# Substitutions in a nanobody against a DUF2281 domain-containing protein

Our target is a DUF2281 domain-containing protein, or one domain of it: MNEDNSKRIWAYMQKAGDRLAGKLPPSRHHPKGRNPYAHIAICVRSKFEMTYKEIPDERIDEVIEYIEHLVQNPS

Our starting nanobody, numbered sequentially along the chain, is: EVQLVESGGGVVQPGGSLRLSCAASGFISDDYFMSWVRQAPGKGPEWVSWILDDGDNTFYADSVKGRFTISRDNSKNTLYLQMNSLRPEDTALYYCATDDLEDHDGYSSSQGTLVTVSS

Predicted starting complex, target first:
């Protein structure tokens, strides 16, 4: 992604983390609570098999749609 | 296994500054999501600031933006939080945490250090 789109996606990911806060199912691997911001970053990297910065600009709507899916389906 | 040891907490007056450090040891990787988390009495955890493996992706909760600065020294595997213009509402147990970007179960956290902002 170009710099402007990378900043936009990063900001969107952080706002999505805010929306997920307190909604992720508990895990014994996270005794103090799960990190919603890390969860989104890990899931995006896994889904697209690259960091968000490496995703082509034309796929930005696809990235946003997937992040919305993560927020609506906390797992 | 990554182990995290934090230091730098204490008692400070409003408007004061503190610098927290978090030394990582064990398995050390550039693929970690590193964060500072605080927990005030009777409240849940608040992710205060975090930094991604590329070093350019930093983020701050709105409550601390402009006052706190996260940094990472990869040569020492150490995470820092510079806290300026401290307020009574910043009083909390502060700890650092890592999340492995390739393994959801790759999580570690420190025990925490108390920061008290009080006159």
């Amino acid at each position: 992604m170009n710099e402007d789109n990378s900043k936009r996606i990063w900001a969107y990911m952080q706002k999505a983390g805010d929306r997920l806060a307190g909604k992720l199912p508990p895990s014994r691997h996270h005794p103090k609570g799960r990190n919603p911001y890390a969860h989104i970053a890990i899931c995006v990297r896994s889904k697209f098999e690259m960091t968000y910065k490496e995703i082509p600009d034309e796929r930005i709507d696809e990235v946003i749609e997937y992040i919305e899916h993560l927020v609506q389906n906390p797992s | 296994e990554v182990q995290l040891v934090e230091s730098g907490g204490g008692v400070v007056q409003p408007g004061g500054s503190l610098r927290l450090s978090c030394a990582a040891s064990g398995f050390i990787s550039d693929d970690y999501f590193m964060s500072w988390v605080r927990q005030a009495p009777g409240k849940g955890p608040e992710w205060v600031s975090w930094i991604l493996d590329d070093g350019d992706n930093t983020f701050y909760a709105d409550s601390v933006k402009g006052r706190f600065t996260i940094s990472r020294d990869n040569s020492k595997n150490t995470l820092y939080l510079q806290m300026n213009s401290l307020r009574p509402e910043d009083t909390a147990l502060y700890y650092c945490a890592t999340d492995d970007l390739e393994d959801h179960d790759g999580y570690s956290s420190s025990q925490g250090t108390l920061v008290t902002v009080s006159s």

Every structure and every effect on binding here comes from computer prediction, not from a laboratory test.

## N57Y

We begin in the binder's CDR2, where Asn57 rests against target Trp10 and hydrogen-bonds to target Tyr52. When N57Y is introduced into the starting design, our reference, predicted binding is essentially unchanged.

The tyrosine reaches Ser6, Trp10, Tyr52 and Lys53 of the target but gives up the hydrogen bond. Broader contact may simply offset the lost polar interaction. We keep Asn57.

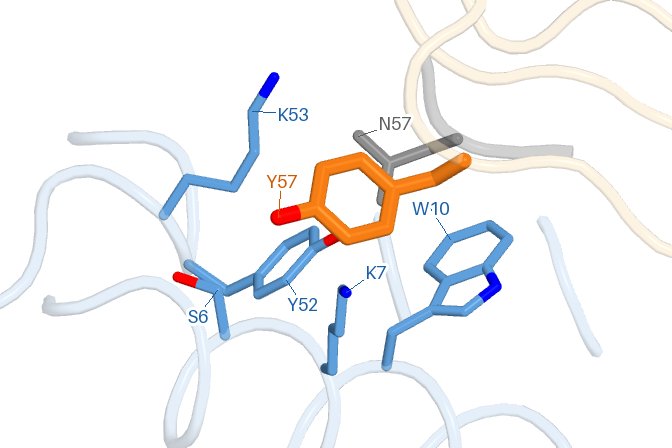
N57Y, with the old side chain gray, the new one orange, and target Ser6, Lys7, Trp10, Tyr52 and Lys53 blue. These views use one predicted model apiece and draw its polar contacts as dashes; some don't hold up in repeat predictions, and the text doesn't count them.

## Y107R

Now look at CDR3, where Tyr107 leans on His30 in a target loop. After Y107R, the binder is predicted to hold the target more loosely than the reference does.

The variant cannot be placed reliably, so we have no new contacts to read. Perhaps a positive charge is unwelcome near target Lys32. Tyr107 stays.

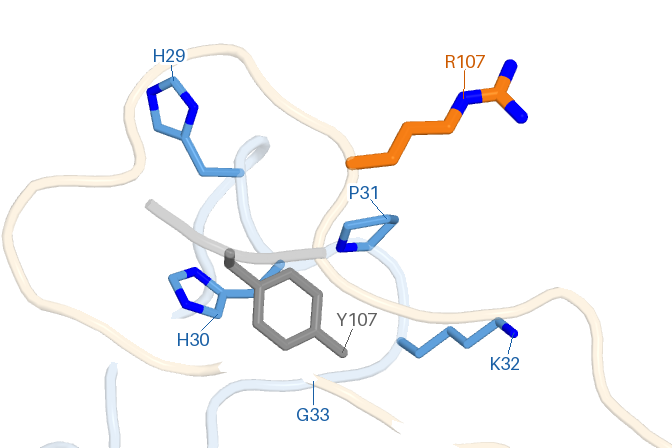
Y107R laid onto the earlier design's pose, with target His29, His30, Pro31, Lys32 and Gly33.

## D105G

Nearby, binder Asp105 touches His29 of the same target loop. If we introduce D105G, the computed verdict is impaired binding.

Again the bound arrangement is uncertain. Glycine removes a side chain and frees the backbone, and either could be costly in this version of CDR3. We leave the reference as it is.

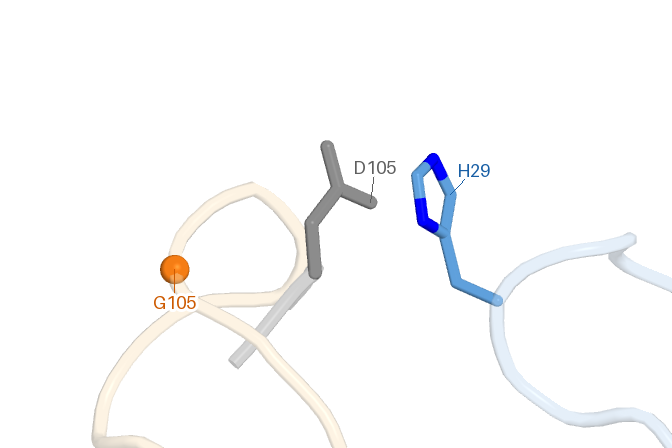
D105G superimposed on the earlier design's pose, beside target His29.

## D100N/H104P

This step changes two CDR3 residues: Asp100, which grazes target Ile42, and His104, which sits against it. Set against the reference, D100N/H104P is predicted to match it.

Asn100 remains peripheral, while Pro104 keeps the Ile42 contact and adds a backbone hydrogen bond to target His30. Binder Ser109 also bonds to target Lys32. The contacts do not explain why these additions bring no gain, and we carry neither substitution forward.

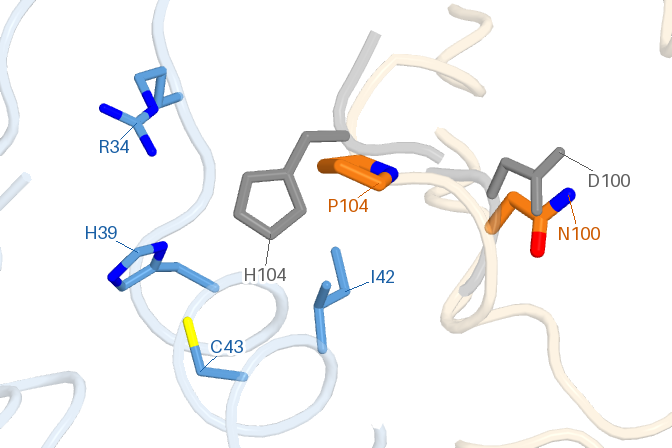
D100N/H104P, with target Arg34, His39, Ile42 and Cys43.

## F59S

At the end of CDR2, binder Phe59 lies against Gln14 on a target helix. For the F59S variant, the predicted verdict is an improved binder.

Serine still touches Gln14, and the backbone of binder Thr58 now hydrogen-bonds to target Trp10. The salt bridge to target Lys53 passes from binder Asp54 to Asp56. A smaller side chain plausibly lets this strand settle against the helix. F59S becomes the reference.

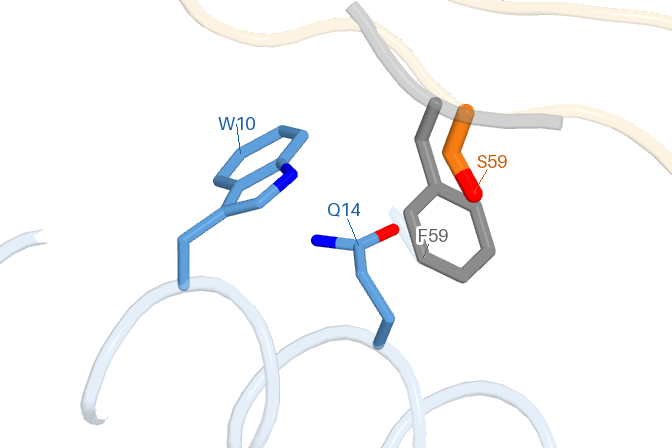
F59S, with target Trp10 and Gln14.

## L52V

Binder Leu52, also in CDR2, contacts two target aromatics, Trp10 and Tyr52. When L52V goes into the reference, modelled binding is left much as it was.

The shorter valine reaches only Trp10. Meanwhile binder Trp47 picks up target Tyr37 and binder Trp50 rests on target Gln14, which may compensate. We retain leucine.

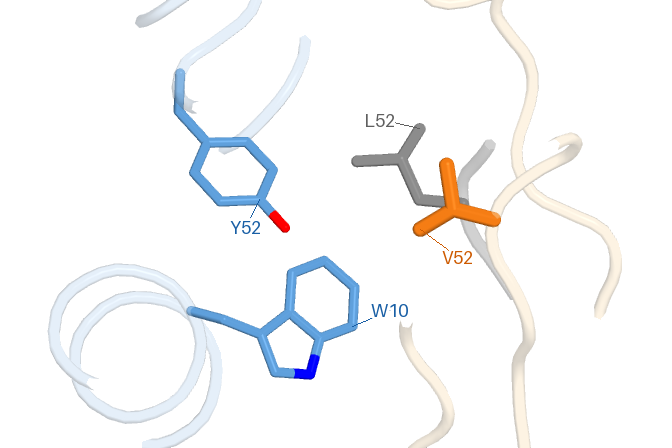
L52V, with target Trp10 and Tyr52.

## L101F

Back in CDR3, Leu101 covers Ala41 and Ile42 on a target helix. After L101F, the binder is expected to hold on about as tightly as the reference.

The ring keeps both contacts and extends to target Arg45, but binder Glu102 loses its salt bridge to that arginine, as does binder Asp56 to target Lys53. This looks like a trade of charge pairing for packing, and Leu101 stays.

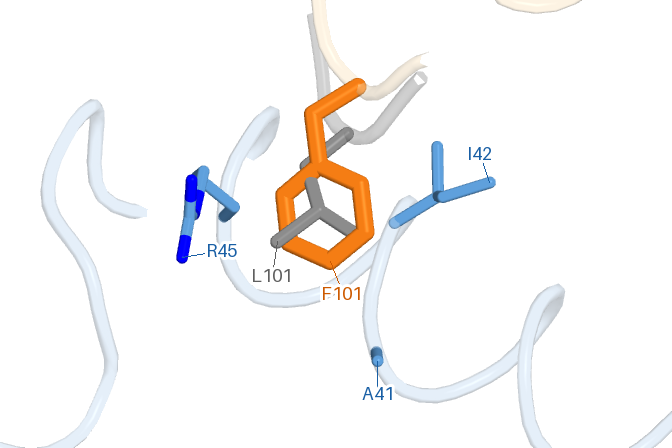
L101F, with target Ala41, Ile42 and Arg45.

## H104P

Here we take H104P alone, replacing the CDR3 histidine that lies against target Ile42. If this substitution is introduced, the prediction is no change in binding.

Proline meets Ile42 as well, suggesting that this contact needs some surface to rest on but no imidazole ring. We keep His104.

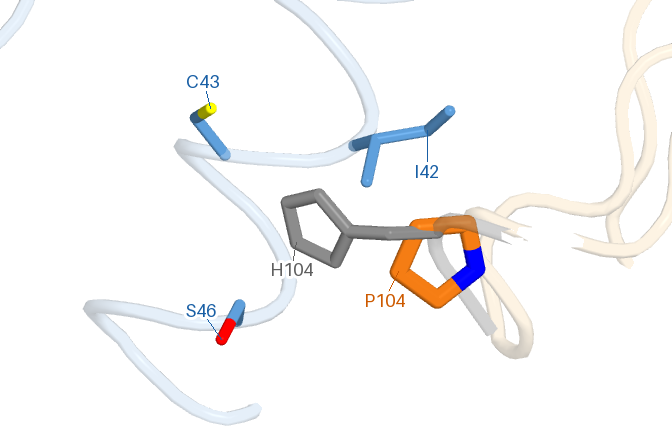
H104P, with target Ile42, Cys43 and Ser46.

## S59L

We return to binder Ser59, next to target Gln14. In its computed standing, S59L underperforms the reference.

No dependable complex emerges for this variant. Still, leucine and phenylalanine both fare worse than serine, so a reasonable inference is that hydrophobic bulk suits this polar neighbor poorly. Ser59 remains.

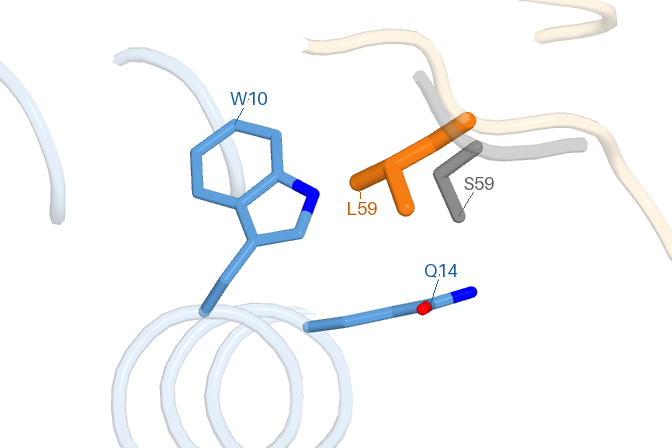
S59L laid onto the earlier design's pose, with target Trp10 and Gln14.

## T58M

Next door, binder Thr58 hydrogen-bonds to target Trp10 through its backbone. The T58M variant is predicted to be an equivalent binder.

Methionine only brushes Trp10, and the hydrogen bond drops out. That cautions us against crediting this bond alone for the gain from F59S. We stay with threonine.

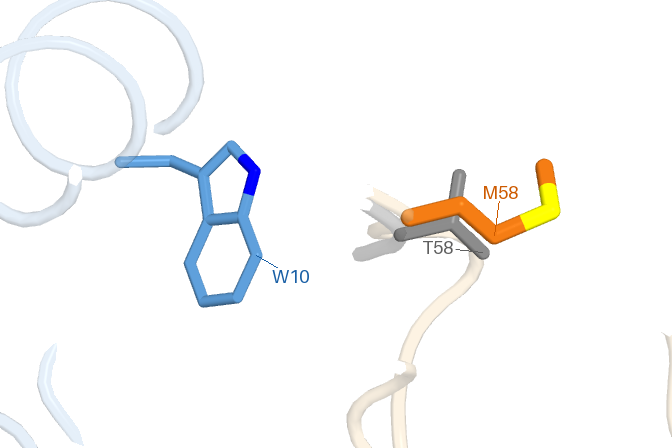
T58M, with target Trp10.

## F33L/S59F

In CDR1, binder Phe33 spans target Tyr37, Ala38 and Ala41, while binder Ser59 meets target Gln14. When F33L/S59F is introduced, predicted binding is essentially unchanged.

Leu33 merely skims target Trp10 and Asn35, and Phe59 keeps the Gln14 contact. Binder Trp47 and Trp50 regain packing against target Tyr37 and Gln14, respectively, which might cushion the loss, although this step cannot separate the two substitutions. Neither is adopted.

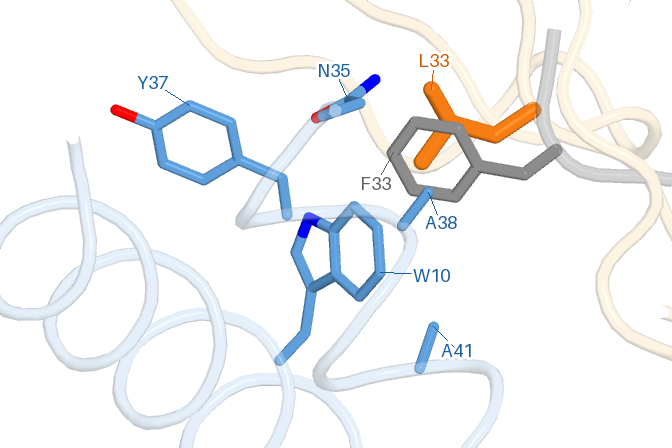
F33L from the F33L/S59F pair, with target Trp10, Asn35, Tyr37, Ala38 and Ala41.

## D100S/D105G

Now two CDR3 aspartates go together: Asp100, at the fringe of target Ile42, and Asp105, against target His29. After D100S/D105G, the binder is predicted to hold the target far more tightly than the reference does.

Ser100 stays at the fringe, while Gly105 makes a backbone hydrogen bond to target His30. Over in CDR1, Tyr32 now lies against target Ala41 and Arg45 and hydrogen-bonds to target Thr51, although binder Asp31 and Asp56 lose salt bridges.

Remember that D105G alone was unfavorable in the starting design. A less acidic, more flexible loop may let the binder reseat itself, but the benefit appears to depend on context, and we cannot assign it to either substitution. Both enter the reference.

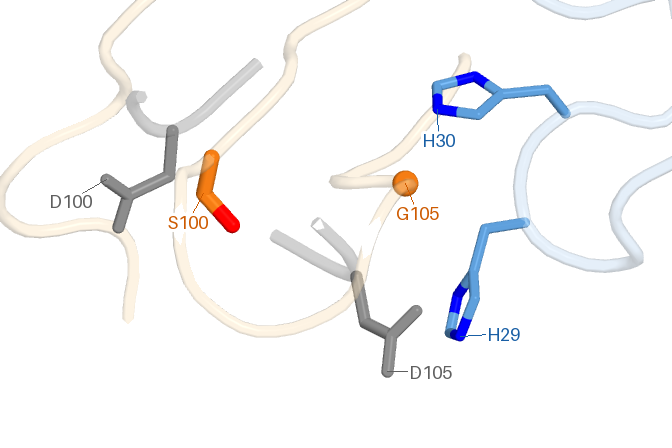
D100S/D105G, with target His29 and His30.

## F33L

In this reference, binder Phe33 nestles among target Asn35, Tyr37, Ala38 and Ala41. If F33L is introduced alone, the computed verdict is impairment.

Leucine touches just Ala38 and Ile42 of the target, and binder Tyr32 loses its bond to target Thr51. A new salt bridge from binder Asp53 to target Arg45 apparently falls short of compensating. The ring seems to matter more now that Tyr32 is engaged beside it, and we keep it.

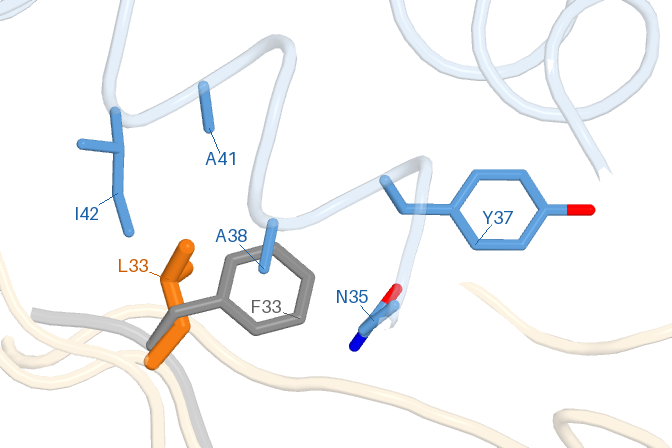
F33L, with target Asn35, Tyr37, Ala38, Ala41 and Ile42.

## S100K

Binder Ser100 makes only glancing contact with target Ile42. Set against the reference, S100K is predicted to underperform it.

Lysine is no more involved with Ile42, and binder Ser108 loses a hydrogen bond to target His30. A long, positive side chain may disturb how CDR3 lies, though the evidence is indirect. Ser100 stays.

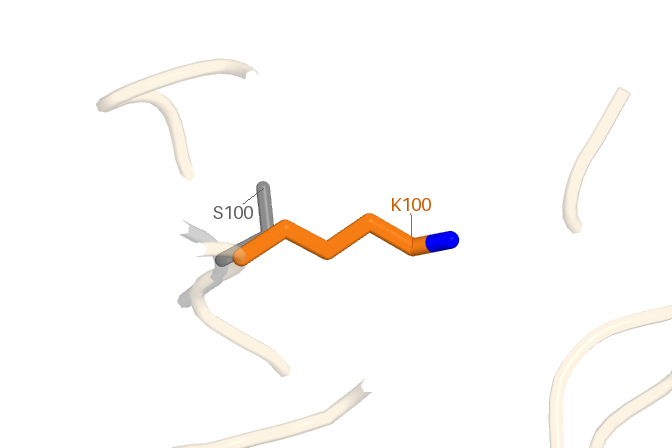
S100K, with no target residue close enough to be drawn.

## F33L/S59F in the D100S/D105G background

This pair again replaces binder Phe33, which touches target Asn35, Tyr37, Ala38 and Ala41, and binder Ser59, beside target Gln14. For this F33L/S59F variant, the predicted verdict is a greatly impaired binder.

Leu33 retains only Ala38, while Phe59 still meets Gln14. Hydrogen bonds from binder Tyr32 to target Thr51 and from binder Trp50 to Gln14 disappear, and binder Asn57 leaves target Trp10. Since F33L alone costs less, S59F probably adds to the damage. Notice that a previously neutral pair is harmful in this background. We discard it.

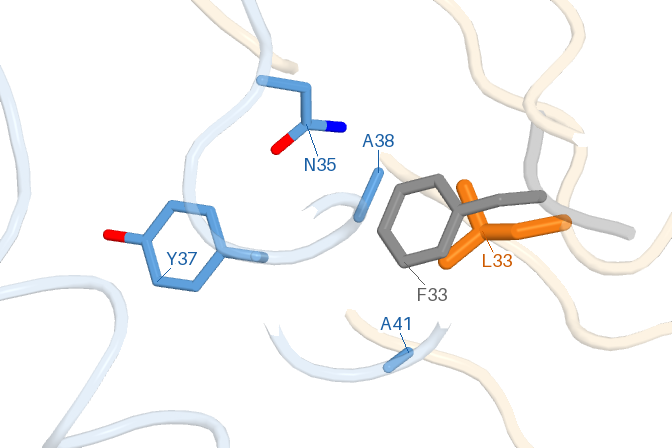
F33L within F33L/S59F, with target Asn35, Tyr37, Ala38 and Ala41.

## D103N

Asp103, in the binder's CDR3, just brushes target His29. When D103N is introduced into the reference, predicted binding is improved.

Asn103 has no consistent partner in this comparison, and binder Ser108 loses its bond to target His30, so the contacts do not account for the gain. Removing another negative charge may ease repulsion within the acidic loop. We carry D103N forward.

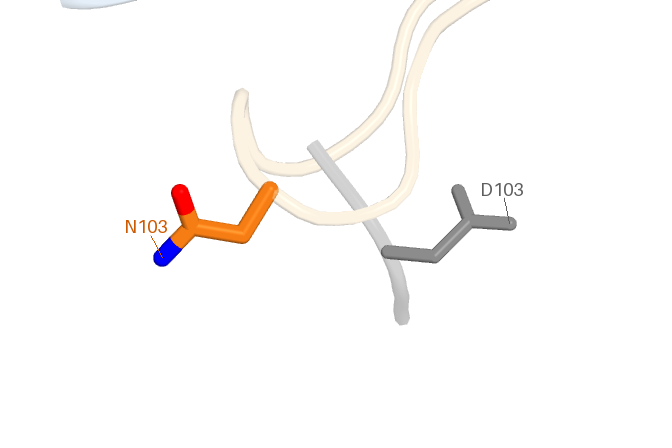
D103N, with the old binder laid onto the new pose and no target residue near enough to be drawn.

## Y107H

By now, Tyr107 in CDR3 has no persistent contact with the target. After Y107H, the binder is expected to hold on more loosely than the reference.

Histidine finds no partner either. Farther away, binder Asp30 loses its salt bridge to target Arg45, and binder Leu101 leaves target Ser46. With arginine also unfavorable here, tyrosine may be supporting the loop's shape. We retain it.

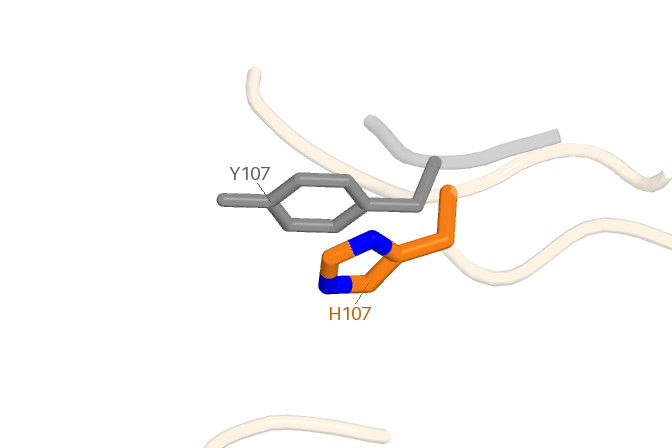
Y107H, with no target residue within drawing distance.

## N57S

In CDR2, binder Asn57 lies against target Trp10 and Tyr52 and hydrogen-bonds to the latter. If we introduce N57S, the computed verdict is improvement.

Serine preserves all of those interactions, and binder Asp56 regains its salt bridge to target Lys53. Unlike tyrosine, it keeps the hydrogen bond, and its small size may give the neighboring aspartate room. N57S joins the reference.

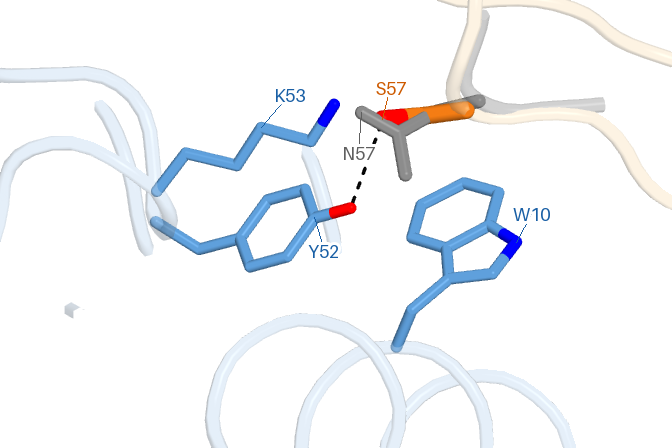
N57S, with target Trp10, Tyr52 and Lys53.

## L101V

Leu101 in the binder's CDR3 now rests on target Ile42. In its predicted standing, L101V matches the reference.

Valine keeps that contact, and binder Asp99 gains a hydrogen bond to target His30. Taken with L101F, this suggests that the site accepts hydrophobic side chains of several sizes. Leucine stays.

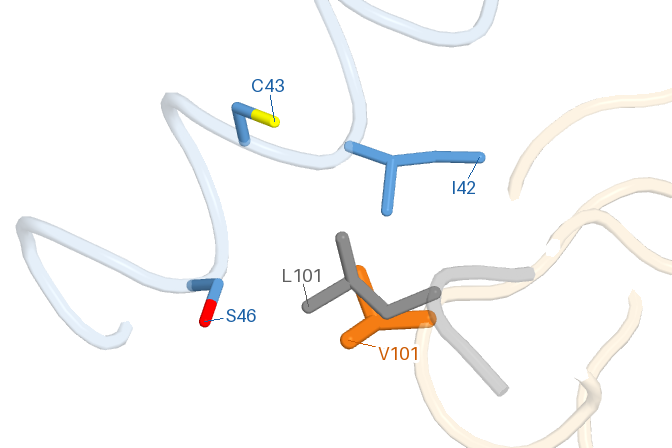
L101V, with target Ile42, Cys43 and Ser46.

## N57S/F59S/D100S/D103N/D105G

These substitutions make up our best design, which has a confidently modelled interface and is predicted to bind far better than the starting nanobody.

Its sequence is: EVQLVESGGGVVQPGGSLRLSCAASGFISDDYFMSWVRQAPGKGPEWVSWILDDGDSTSYADSVKGRFTISRDNSKNTLYLQMNSLRPEDTALYYCATDSLENHGGYSSSQGTLVTVSS

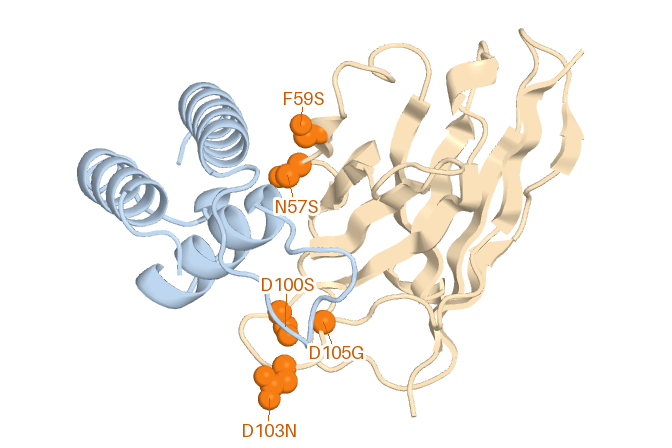
The whole final complex, with the target pale blue, the binder pale orange and the side chains that differ from the start as orange spheres.

So what does this target want? The predictions favor an aromatic core on the binder: Phe33 against the target surface from Asn35 to Ile42, and Tyr32 against target Ala41 and Arg45, bonding to Thr51. Binder Trp47 meets target Arg34 and Asn35, and binder Trp50 spans target Trp10, Gln14 and Tyr37. Of these aromatics, only Phe33 is tested by substitution.

In CDR2, they favor small polar side chains at 57 and 59, facing target Trp10, Tyr52 and Gln14. Binder positions 52 and 101 accept hydrophobic residues of varying size. Acidic residues fit where they have positive partners, with binder Asp30 at target Arg45 and binder Asp54 and Asp56 at target Lys53. For CDR3, the predictions prefer less negative charge, with Ser100 and Gly105 together, Asn103, and Tyr107 retained.

In the context of this design, they advise against hydrophobic bulk at binder position 59, leucine at 33, lysine at 100, and arginine or histidine at 107. They also warn against assuming that Gly105 helps on its own.